The target is FliT, a flagellar protein from Gammaproteobacteria. The site lies on its helices and mixes hydrophobic patches with charged side chains.

Target sequence: MEQLNLVSTTSSQLSDLLDREFAALEAKSFEEVEELQNIKFSLMQDLQSGWDLLKQDDKLDQQIIDELTHKLEMCKEQHLRNSVLLNKQMEITRNLLNAITQKTSANASVYDKLGKMT

Starting nanobody (VHH): EVQLVESGGGLVQAGGSLRLFCAASGFTVSKYFMAWLRQAPGKRREWVADITPRGSTFYADSVKDRFTISRDNAKNTVSLQMNSLKPEDTAIYFCARSADAGTPRSFFNEDGYDYWGQGTQVTVSS

Folding the sequences together gives this model.
Amino acid sequence: MEQLNLVSTTSSQLSDLLDREFAALEAKSFEEVEELQNIKFSLMQDLQSGWDLLKQDDKLDQQIIDELTHKLEMCKEQHLRNSVLLNKQMEITRNLLNAITQKTSANASVYDKLGKMT
Amino acid sequence: EVQLVESGGGLVQAGGSLRLFCAASGFTVSKYFMAWLRQAPGKRREWVADITPRGSTFYADSVKDRFTISRDNAKNTVSLQMNSLKPEDTAIYFCARSADAGTPRSFFNEDGYDYWGQGTQVTVSS
């Protein structure tokens, strides 16, 4: 019962955070994106731990498991949406960096390491 | 013993279609996330599509609207319909099962698979 409430609450918190991450990505607030990604990672770990304990309870109603799984599917949809936008922004940044480094050859190697954001 | 056997790969011209099949034994496919992944020469394996125990489907952006994952519970198989194929789709395609039945790890972690087939080669010629 306590584990069920924890899993349900954590799923809702993750969904809300994914919407905040999307807004931060749209606003190009990359410091905020980094902060939100750290919280996201922590929420995903908590969710996994709570889920593992919950699934050990053989008395859980399958309808409750299906409802929680549906919440996770919604979170996956949000996560994929955010990943697409992040990848597009990383591509734009890499293209700009390549154009700049082709004109300023002395710093080309420094800029090559900026592309890894996930 | 858990086994996954892919089939249906081959050589096809760009714009063509192929359908891949994954025959599963030793477990019930409808209780797990089942996924297709692919590995092009010199590249890391990349997630292509998955189907959840509830039957919801998700796709990588690069294949969305061209590929369709589906499941046949009576035959215990998963399939991938690939339309409008491009040379970039050339890869070995693997069927994979989630490490745990319907867990959050499977929703968000591409490395959360515990069983893989041997793969089937898809080659798209220009």
């Amino acid at each position: 019962m306590e584990q069920l409430n924890l899993v349900s609450t954590t799923s809702s918190q993750l969904s809300d955070l994914l919407d905040r991450e999307f807004a931060a990505l749209e606003a190009k607030s990359f410091e905020e994106v980094e902060e939100l990604q750290n919280i996201k990672f922590s929420l995903m770990q908590d969710l996994q731990s709570g889920w593992d304990l919950l699934k050990q309870d053989d008395k859980l109603d399958q309808q409750i498991i299906d409802e929680l799984t549906h919440k996770l599917e919604m979170c996956k949809e949000q996560h994929l949406r955010n990943s697409v936008l992040l990848n597009k922004q990383m591509e734009i940044t890499r293209n700009l960096l390549n154009a700049i480094t082709q004109k300023t050859s002395a710093n080309a190697s420094v800029y090559d390491k900026l592309g890894k954001m996930t | 013993e858990v086994q996954l056997v892919e089939s249906g790969g081959g050589l096809v011209q760009a714009g063509g279609s192929l359908r891949l099949f994954c025959a599963a034994s030793g477990f019930t496919v409808s209780k797990y996330f089942m996924a297709w992944l692919r590995q092009a020469p010199g590249k890391r394996r990349e997630w292509v599509a998955d189907i959840t125990p509830r039957g919801s489907t998700f796709y990588a952006d690069s294949v969305k609207d061209r590929f369709t994952i589906s499941r046949d519970n009576a035959k215990n198989t998963v399939s991938l319909q690939m339309n409008s194929l491009k040379p970039e789709d050339t890869a070995i395609y693997f069927c994979a099962r989630s490490a745990d039945a319907g867990t959050p790890r499977s929703f968000f972690n591409e490395d959360g698979y515990d069983y893989w087939g041997q793969g089937t080669q898809v080659t798209v010629s220009s």

All structures and outcomes here are computed rather than measured, with effects on binding read from predicted complexes. Each step mutates the best design so far. Mutated positions belong to the nanobody, and the residues they contact belong to FliT.

## Step 1: positions 101 and 107

CDR3 changes A to R at position 101 and F to E at position 107. The A101 backbone hydrogen-bonds to K55, while F107 lies against L72, E73 and K76.

The modelled interface deteriorates sharply, and the mutations are dropped. No reliable pose emerges. A carboxylate near FliT's E73 is probably a poor substitute for the ring, though the arginine may also contribute.

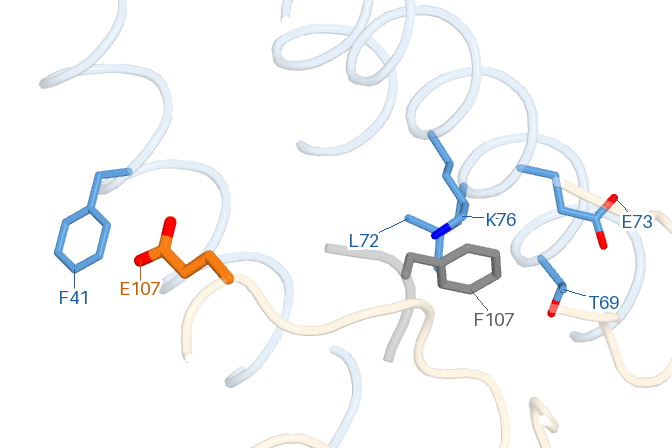
F to E at position 107, overlaid on the earlier pose near L72, E73 and K76, with the old side chain gray, the new one orange and target residues blue. These views use one predicted model apiece and draw its polar contacts as dashes; the description keeps to bonds found in a majority of the models.

## Step 2: positions 107 and 108

The mutations are F to A at position 107 and F to Y at position 108. F107 covers L72, E73 and K76, and F108 touches M44, C75 and H79.

Both are discarded after a large deterioration of the modelled interface. The nanobody's placement becomes uncertain, perhaps because alanine leaves a gap or the tyrosine hydroxyl fits poorly.

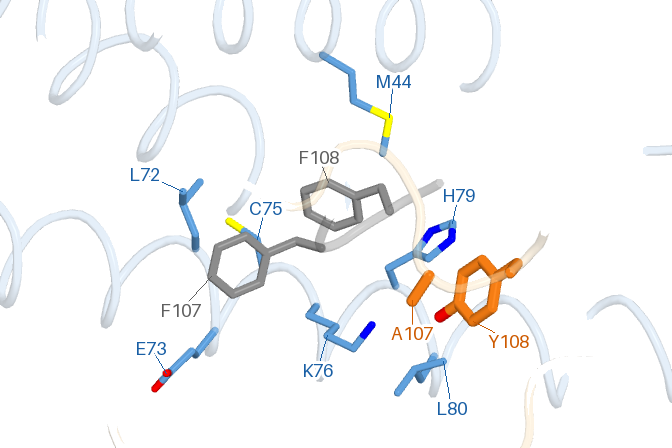
F to A at position 107 and F to Y at position 108, overlaid on the earlier pose near M44, L72 and H79.

## Step 3: positions 107 and 108 again

The same two rings, spanning L72 to H79 and reaching M44, change F to H at position 107 and F to N at position 108.

The modelled interface deteriorates greatly, so the phenylalanines stay. No convincing complex is predicted. Smaller, polar side chains probably cover this patch less well.

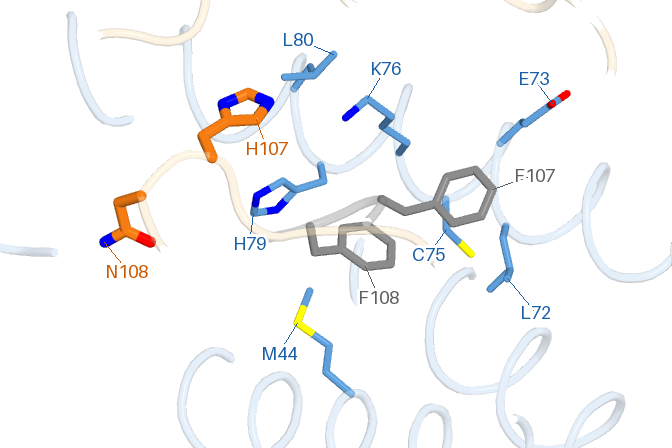
F to H at position 107 and F to N at position 108, overlaid on the earlier pose near L72, K76 and H79.

## Step 4: positions 54 and 104

This step pairs R to Y at position 54 with P to I at position 104. In CDR2, R54 forms a salt bridge with E73 and touches T69 and H70. P104 nestles against L47, Q48 and W51.

A steep deterioration of the modelled interface rules the pair out. With the pose unresolved, losing the salt bridge and losing proline's rigidity are both possible causes.

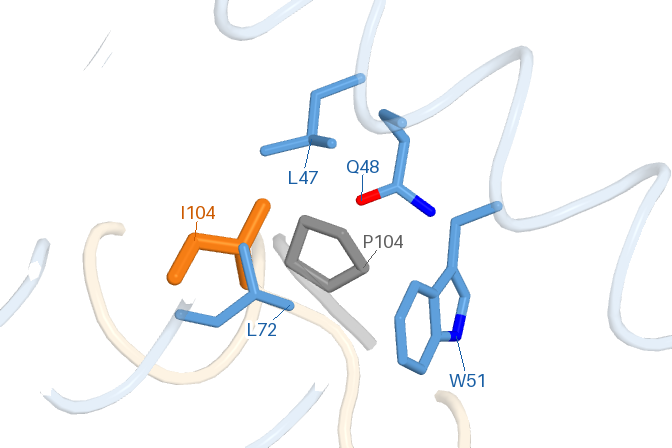
P to I at position 104, overlaid on the earlier pose near L47, Q48 and W51.

## Step 5: positions 58 and 103

Next come F to H at position 58 and T to L at position 103. F58, in CDR2, rests on E73, K76, E77 and L80, while T103 touches W51.

The modelled interface deteriorates severely, and neither is kept. The prediction settles on no clear arrangement. Histidine may be too polar for this packing, or leucine too long.

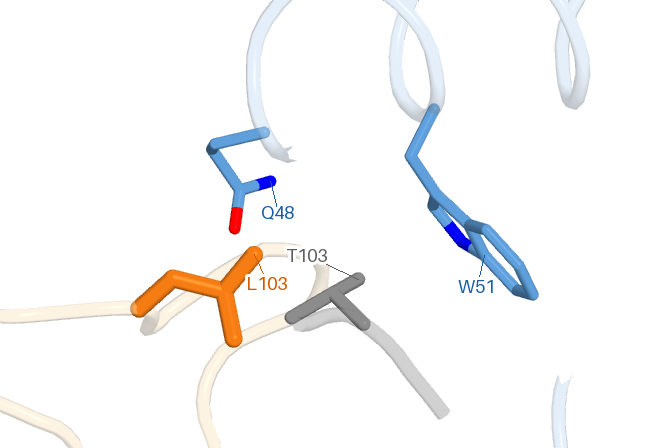
T to L at position 103, overlaid on the earlier pose near Q48 and W51.

## Step 6: positions 52 and 56

CDR2 changes T to H at position 52 and S to K at position 56. Both original residues hydrogen-bond to E73.

The pair is dropped because the modelled interface deteriorates heavily. No dependable pose remains. Although lysine complements glutamate in charge, short hydroxyl side chains probably suit the geometry better.

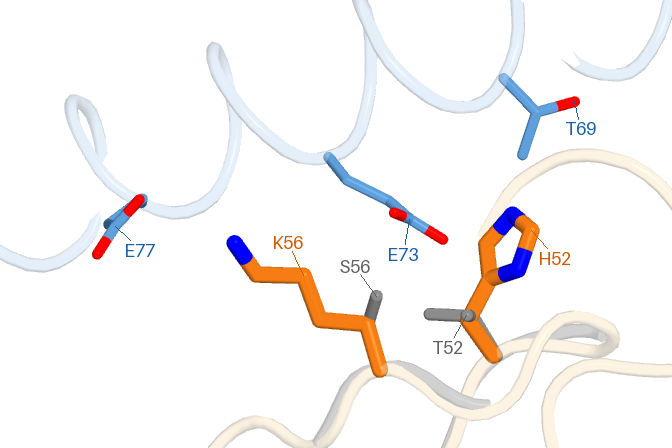
T to H at position 52 and S to K at position 56, overlaid on the earlier pose near T69, E73 and E77.

## Step 7: positions 100 and 101

CDR3 takes D to E at position 100 and A to G at position 101. D100 sits close to the similarly charged D52, and the A101 backbone bonds to K55.

The modelled interface improves, making this the best design so far. E100 has no consistent contact, and the G101 backbone hydrogen-bonds to Q48. Less charge repulsion or a more adaptable loop could explain the gain.

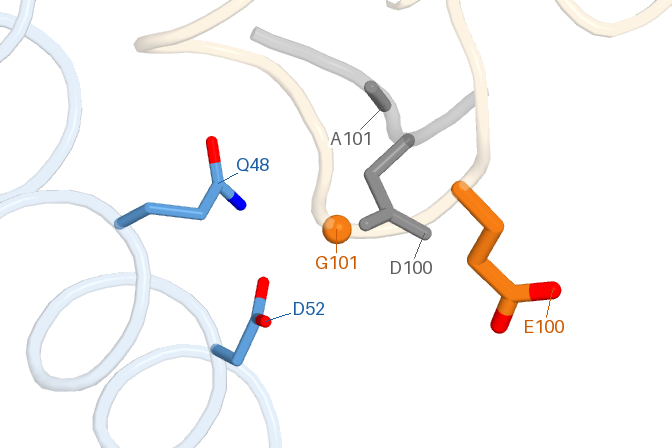
D to E at position 100 and A to G at position 101 near Q48 and D52, with the old binder overlaid on the new pose.

## Step 8: positions 103 and 109

The mutations are T to V at position 103 and N to F at position 109, both in CDR3. T103 now hydrogen-bonds to W51 as well as touching it, while N109 has no regular partner.

Both carry forward, as the modelled interface improves. V103 still lies against W51, F109 reaches F41 and M44, and the nanobody's E100 gains a backbone hydrogen bond to W51. Added hydrophobic packing probably helps, though neither mutation is tested alone.

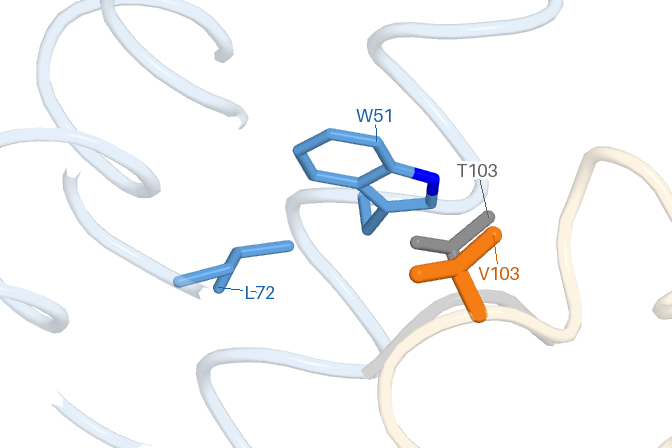
T to V at position 103, beside W51 and L72.

## Step 9: positions 101 and 103

G to P at position 101 accompanies V to T at position 103. G101 bonds to Q48 through its backbone, and V103 contacts W51.

The modelled interface deteriorates sharply, and both are rejected. P101 only grazes K55, while T103 hydrogen-bonds to Q48. In the nanobody, the backbone bond to W51 passes from E100 to G102, and F33 loses contact with T69. Proline, rigid and lacking a backbone NH, may distort the loop.

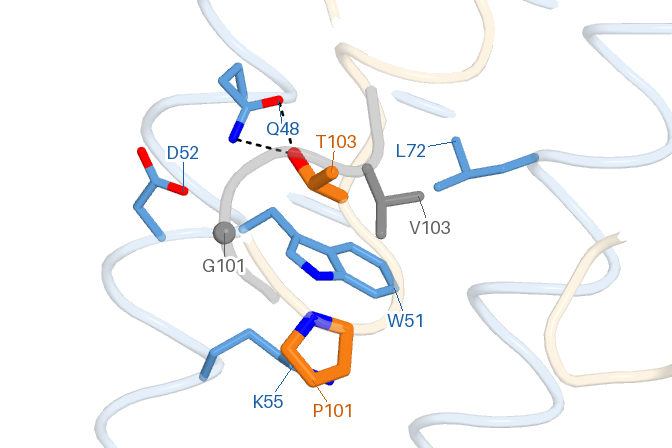
G to P at position 101 and V to T at position 103, near Q48, W51 and K55.

## Step 10: positions 102 and 103

Here the loop changes G to L at position 102 and V to S at position 103. G102 brushes Q48 and D52, and V103 rests against W51.

The result is a large deterioration of the modelled interface, so neither stays. The nanobody cannot be placed reliably. Leucine may strain the turn, or serine may offer W51 too little nonpolar surface.

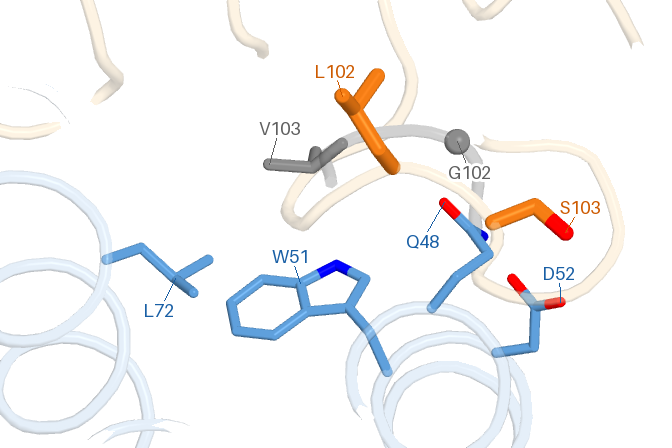
G to L at position 102 and V to S at position 103, overlaid on the earlier pose near Q48, W51 and D52.

## Step 11: positions 58 and 107

This step makes F to E at position 58 and F to Y at position 107. Both rings contact E73 and K76, with F58 also reaching E77 and L80, and F107 reaching L72.

The modelled interface deteriorates greatly, and the pair is discarded. The pose is uncertain. FliT's E73 and E77 could repel the new glutamate, and the added hydroxyl may be hard to bury.

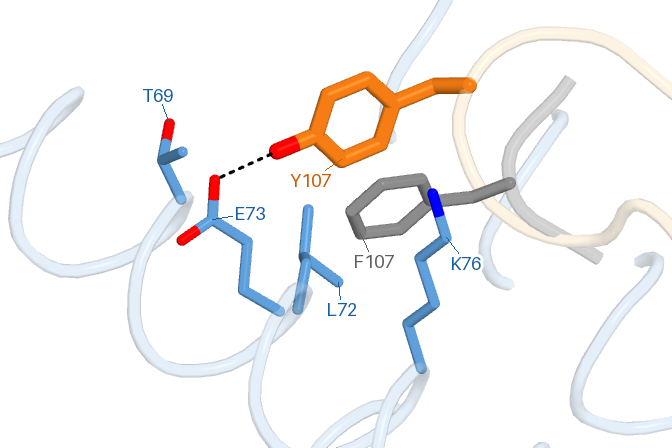
F to Y at position 107, near T69, L72, E73 and K76.

## Step 12: positions 104 and 111

CDR3 receives P to V at position 104 and D to A at position 111. P104 touches L47, Q48 and W51, whereas D111 makes no lasting contact.

The modelled interface is essentially unchanged, and the best design so far stands. V104 meets M44, L47 and Q48, with a backbone bond to Q48. Elsewhere, the nanobody's E100 loses its bond to W51, and F108 its contact with L14. Gains and losses may cancel.

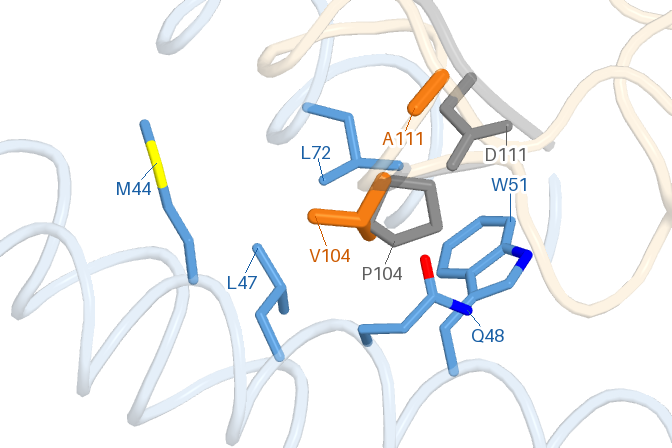
P to V at position 104 and D to A at position 111, with target residues M44, L47, Q48 and W51.

## Step 13: positions 101 and 102

The mutations are G to A at position 101 and G to E at position 102. The G101 backbone bonds to Q48, and G102 lightly contacts Q48 and D52.

The modelled interface improves, and both are kept. A101 retains the Q48 bond and adds packing against D52, while E102 only skims Q48. The nanobody's F108 loses contact with L14. The added methyl group or a less floppy loop may help; the contacts show no clear role for E102.

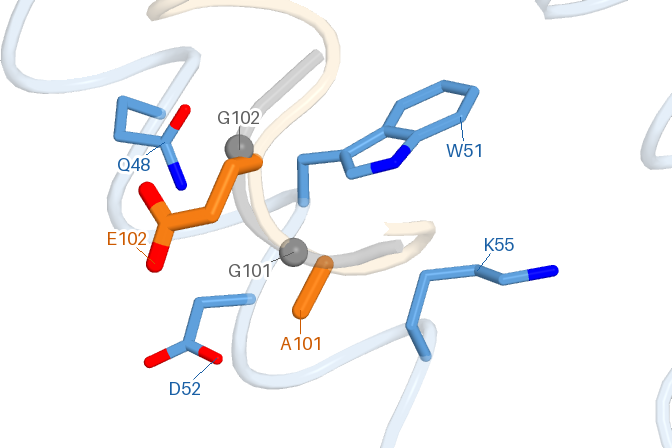
G to A at position 101 and G to E at position 102, near Q48, W51 and D52.

## Step 14: positions 56 and 100

S to R at position 56 comes with E to G at position 100. S56 hydrogen-bonds to E73, while E100 touches K55 and bonds to W51 through its backbone.

A severe deterioration of the modelled interface leaves both behind. R56 forms a salt bridge with E77 and touches E73 without the hydrogen bond. G100 makes only faint contacts. The nanobody's R105 loses packing against Q48, although F108 regains L14. The new salt bridge apparently cannot offset the losses.

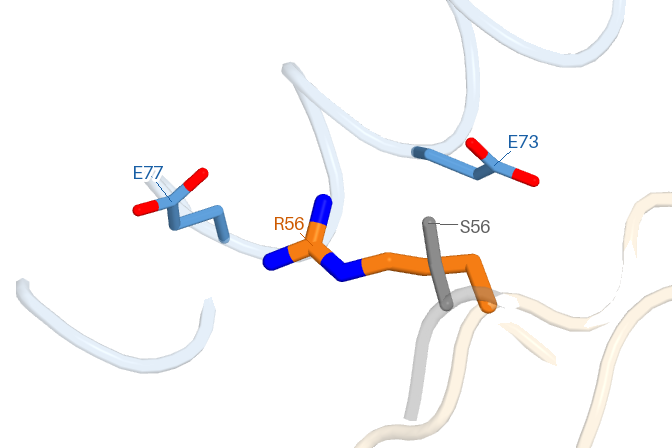
S to R at position 56, beside E73 and E77.

## Step 15: positions 56 and 100 again

The mutations are S to F at position 56 and E to K at position 100, replacing the serine bonded to E73 and the glutamate beside W51 and K55.

The modelled interface deteriorates steeply, and neither is retained. The nanobody shifts: F56 meets S49, K100 finds no stable partner, F33 leaves T69, and W47 leaves K76 and L80. A bulky ring at the E73 contact, or a positive charge near K55, may drive the move.

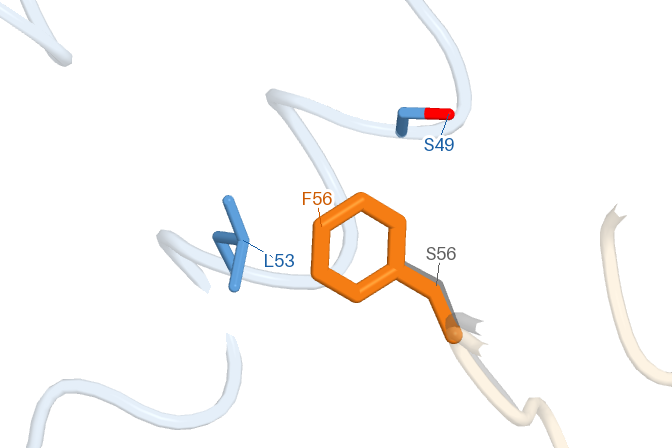
S to F at position 56 near S49 and L53, with the old binder overlaid on the new pose.

## The final design

The overall best comes from step 13, and its confidently modelled interface is greatly improved over the start. It carries D to E at position 100, G to E at position 102, T to V at position 103 and N to F at position 109. Position 101 has returned to alanine.

Final sequence: EVQLVESGGGLVQAGGSLRLFCAASGFTVSKYFMAWLRQAPGKRREWVADITPRGSTFYADSVKDRFTISRDNAKNTVSLQMNSLKPEDTAIYFCARSAEAEVPRSFFFEDGYDYWGQGTQVTVSS

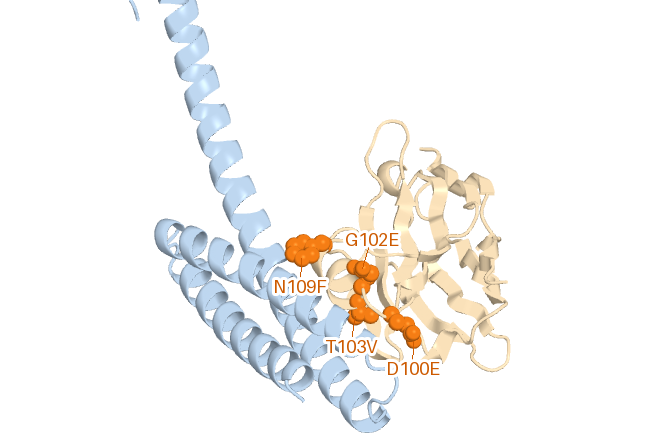
The final complex, with FliT pale blue, the nanobody pale orange and side chains that differ from the start as orange spheres.

## What FliT wants from a binder

The predictions favor phenylalanines at nanobody positions 58, 107 and 108, along the target helix from L72 to L80. They also favor a precise polar network: small hydroxyl side chains at 52 and 56 and arginine at 54 surround FliT's E73, while the nanobody's D50 and W47 engage K76.

In CDR3, the preferred pattern is glutamate at 100, a small residue at 101, compact nonpolar residues at 103 and 104 near FliT's W51 and L47, and phenylalanine at 109 against M44.

The predictions disfavor variants with polar or small replacements for the central rings, bulky residues at 52 or 56, or proline at 101. Because the mutations come in pairs, each single-position preference remains an inference.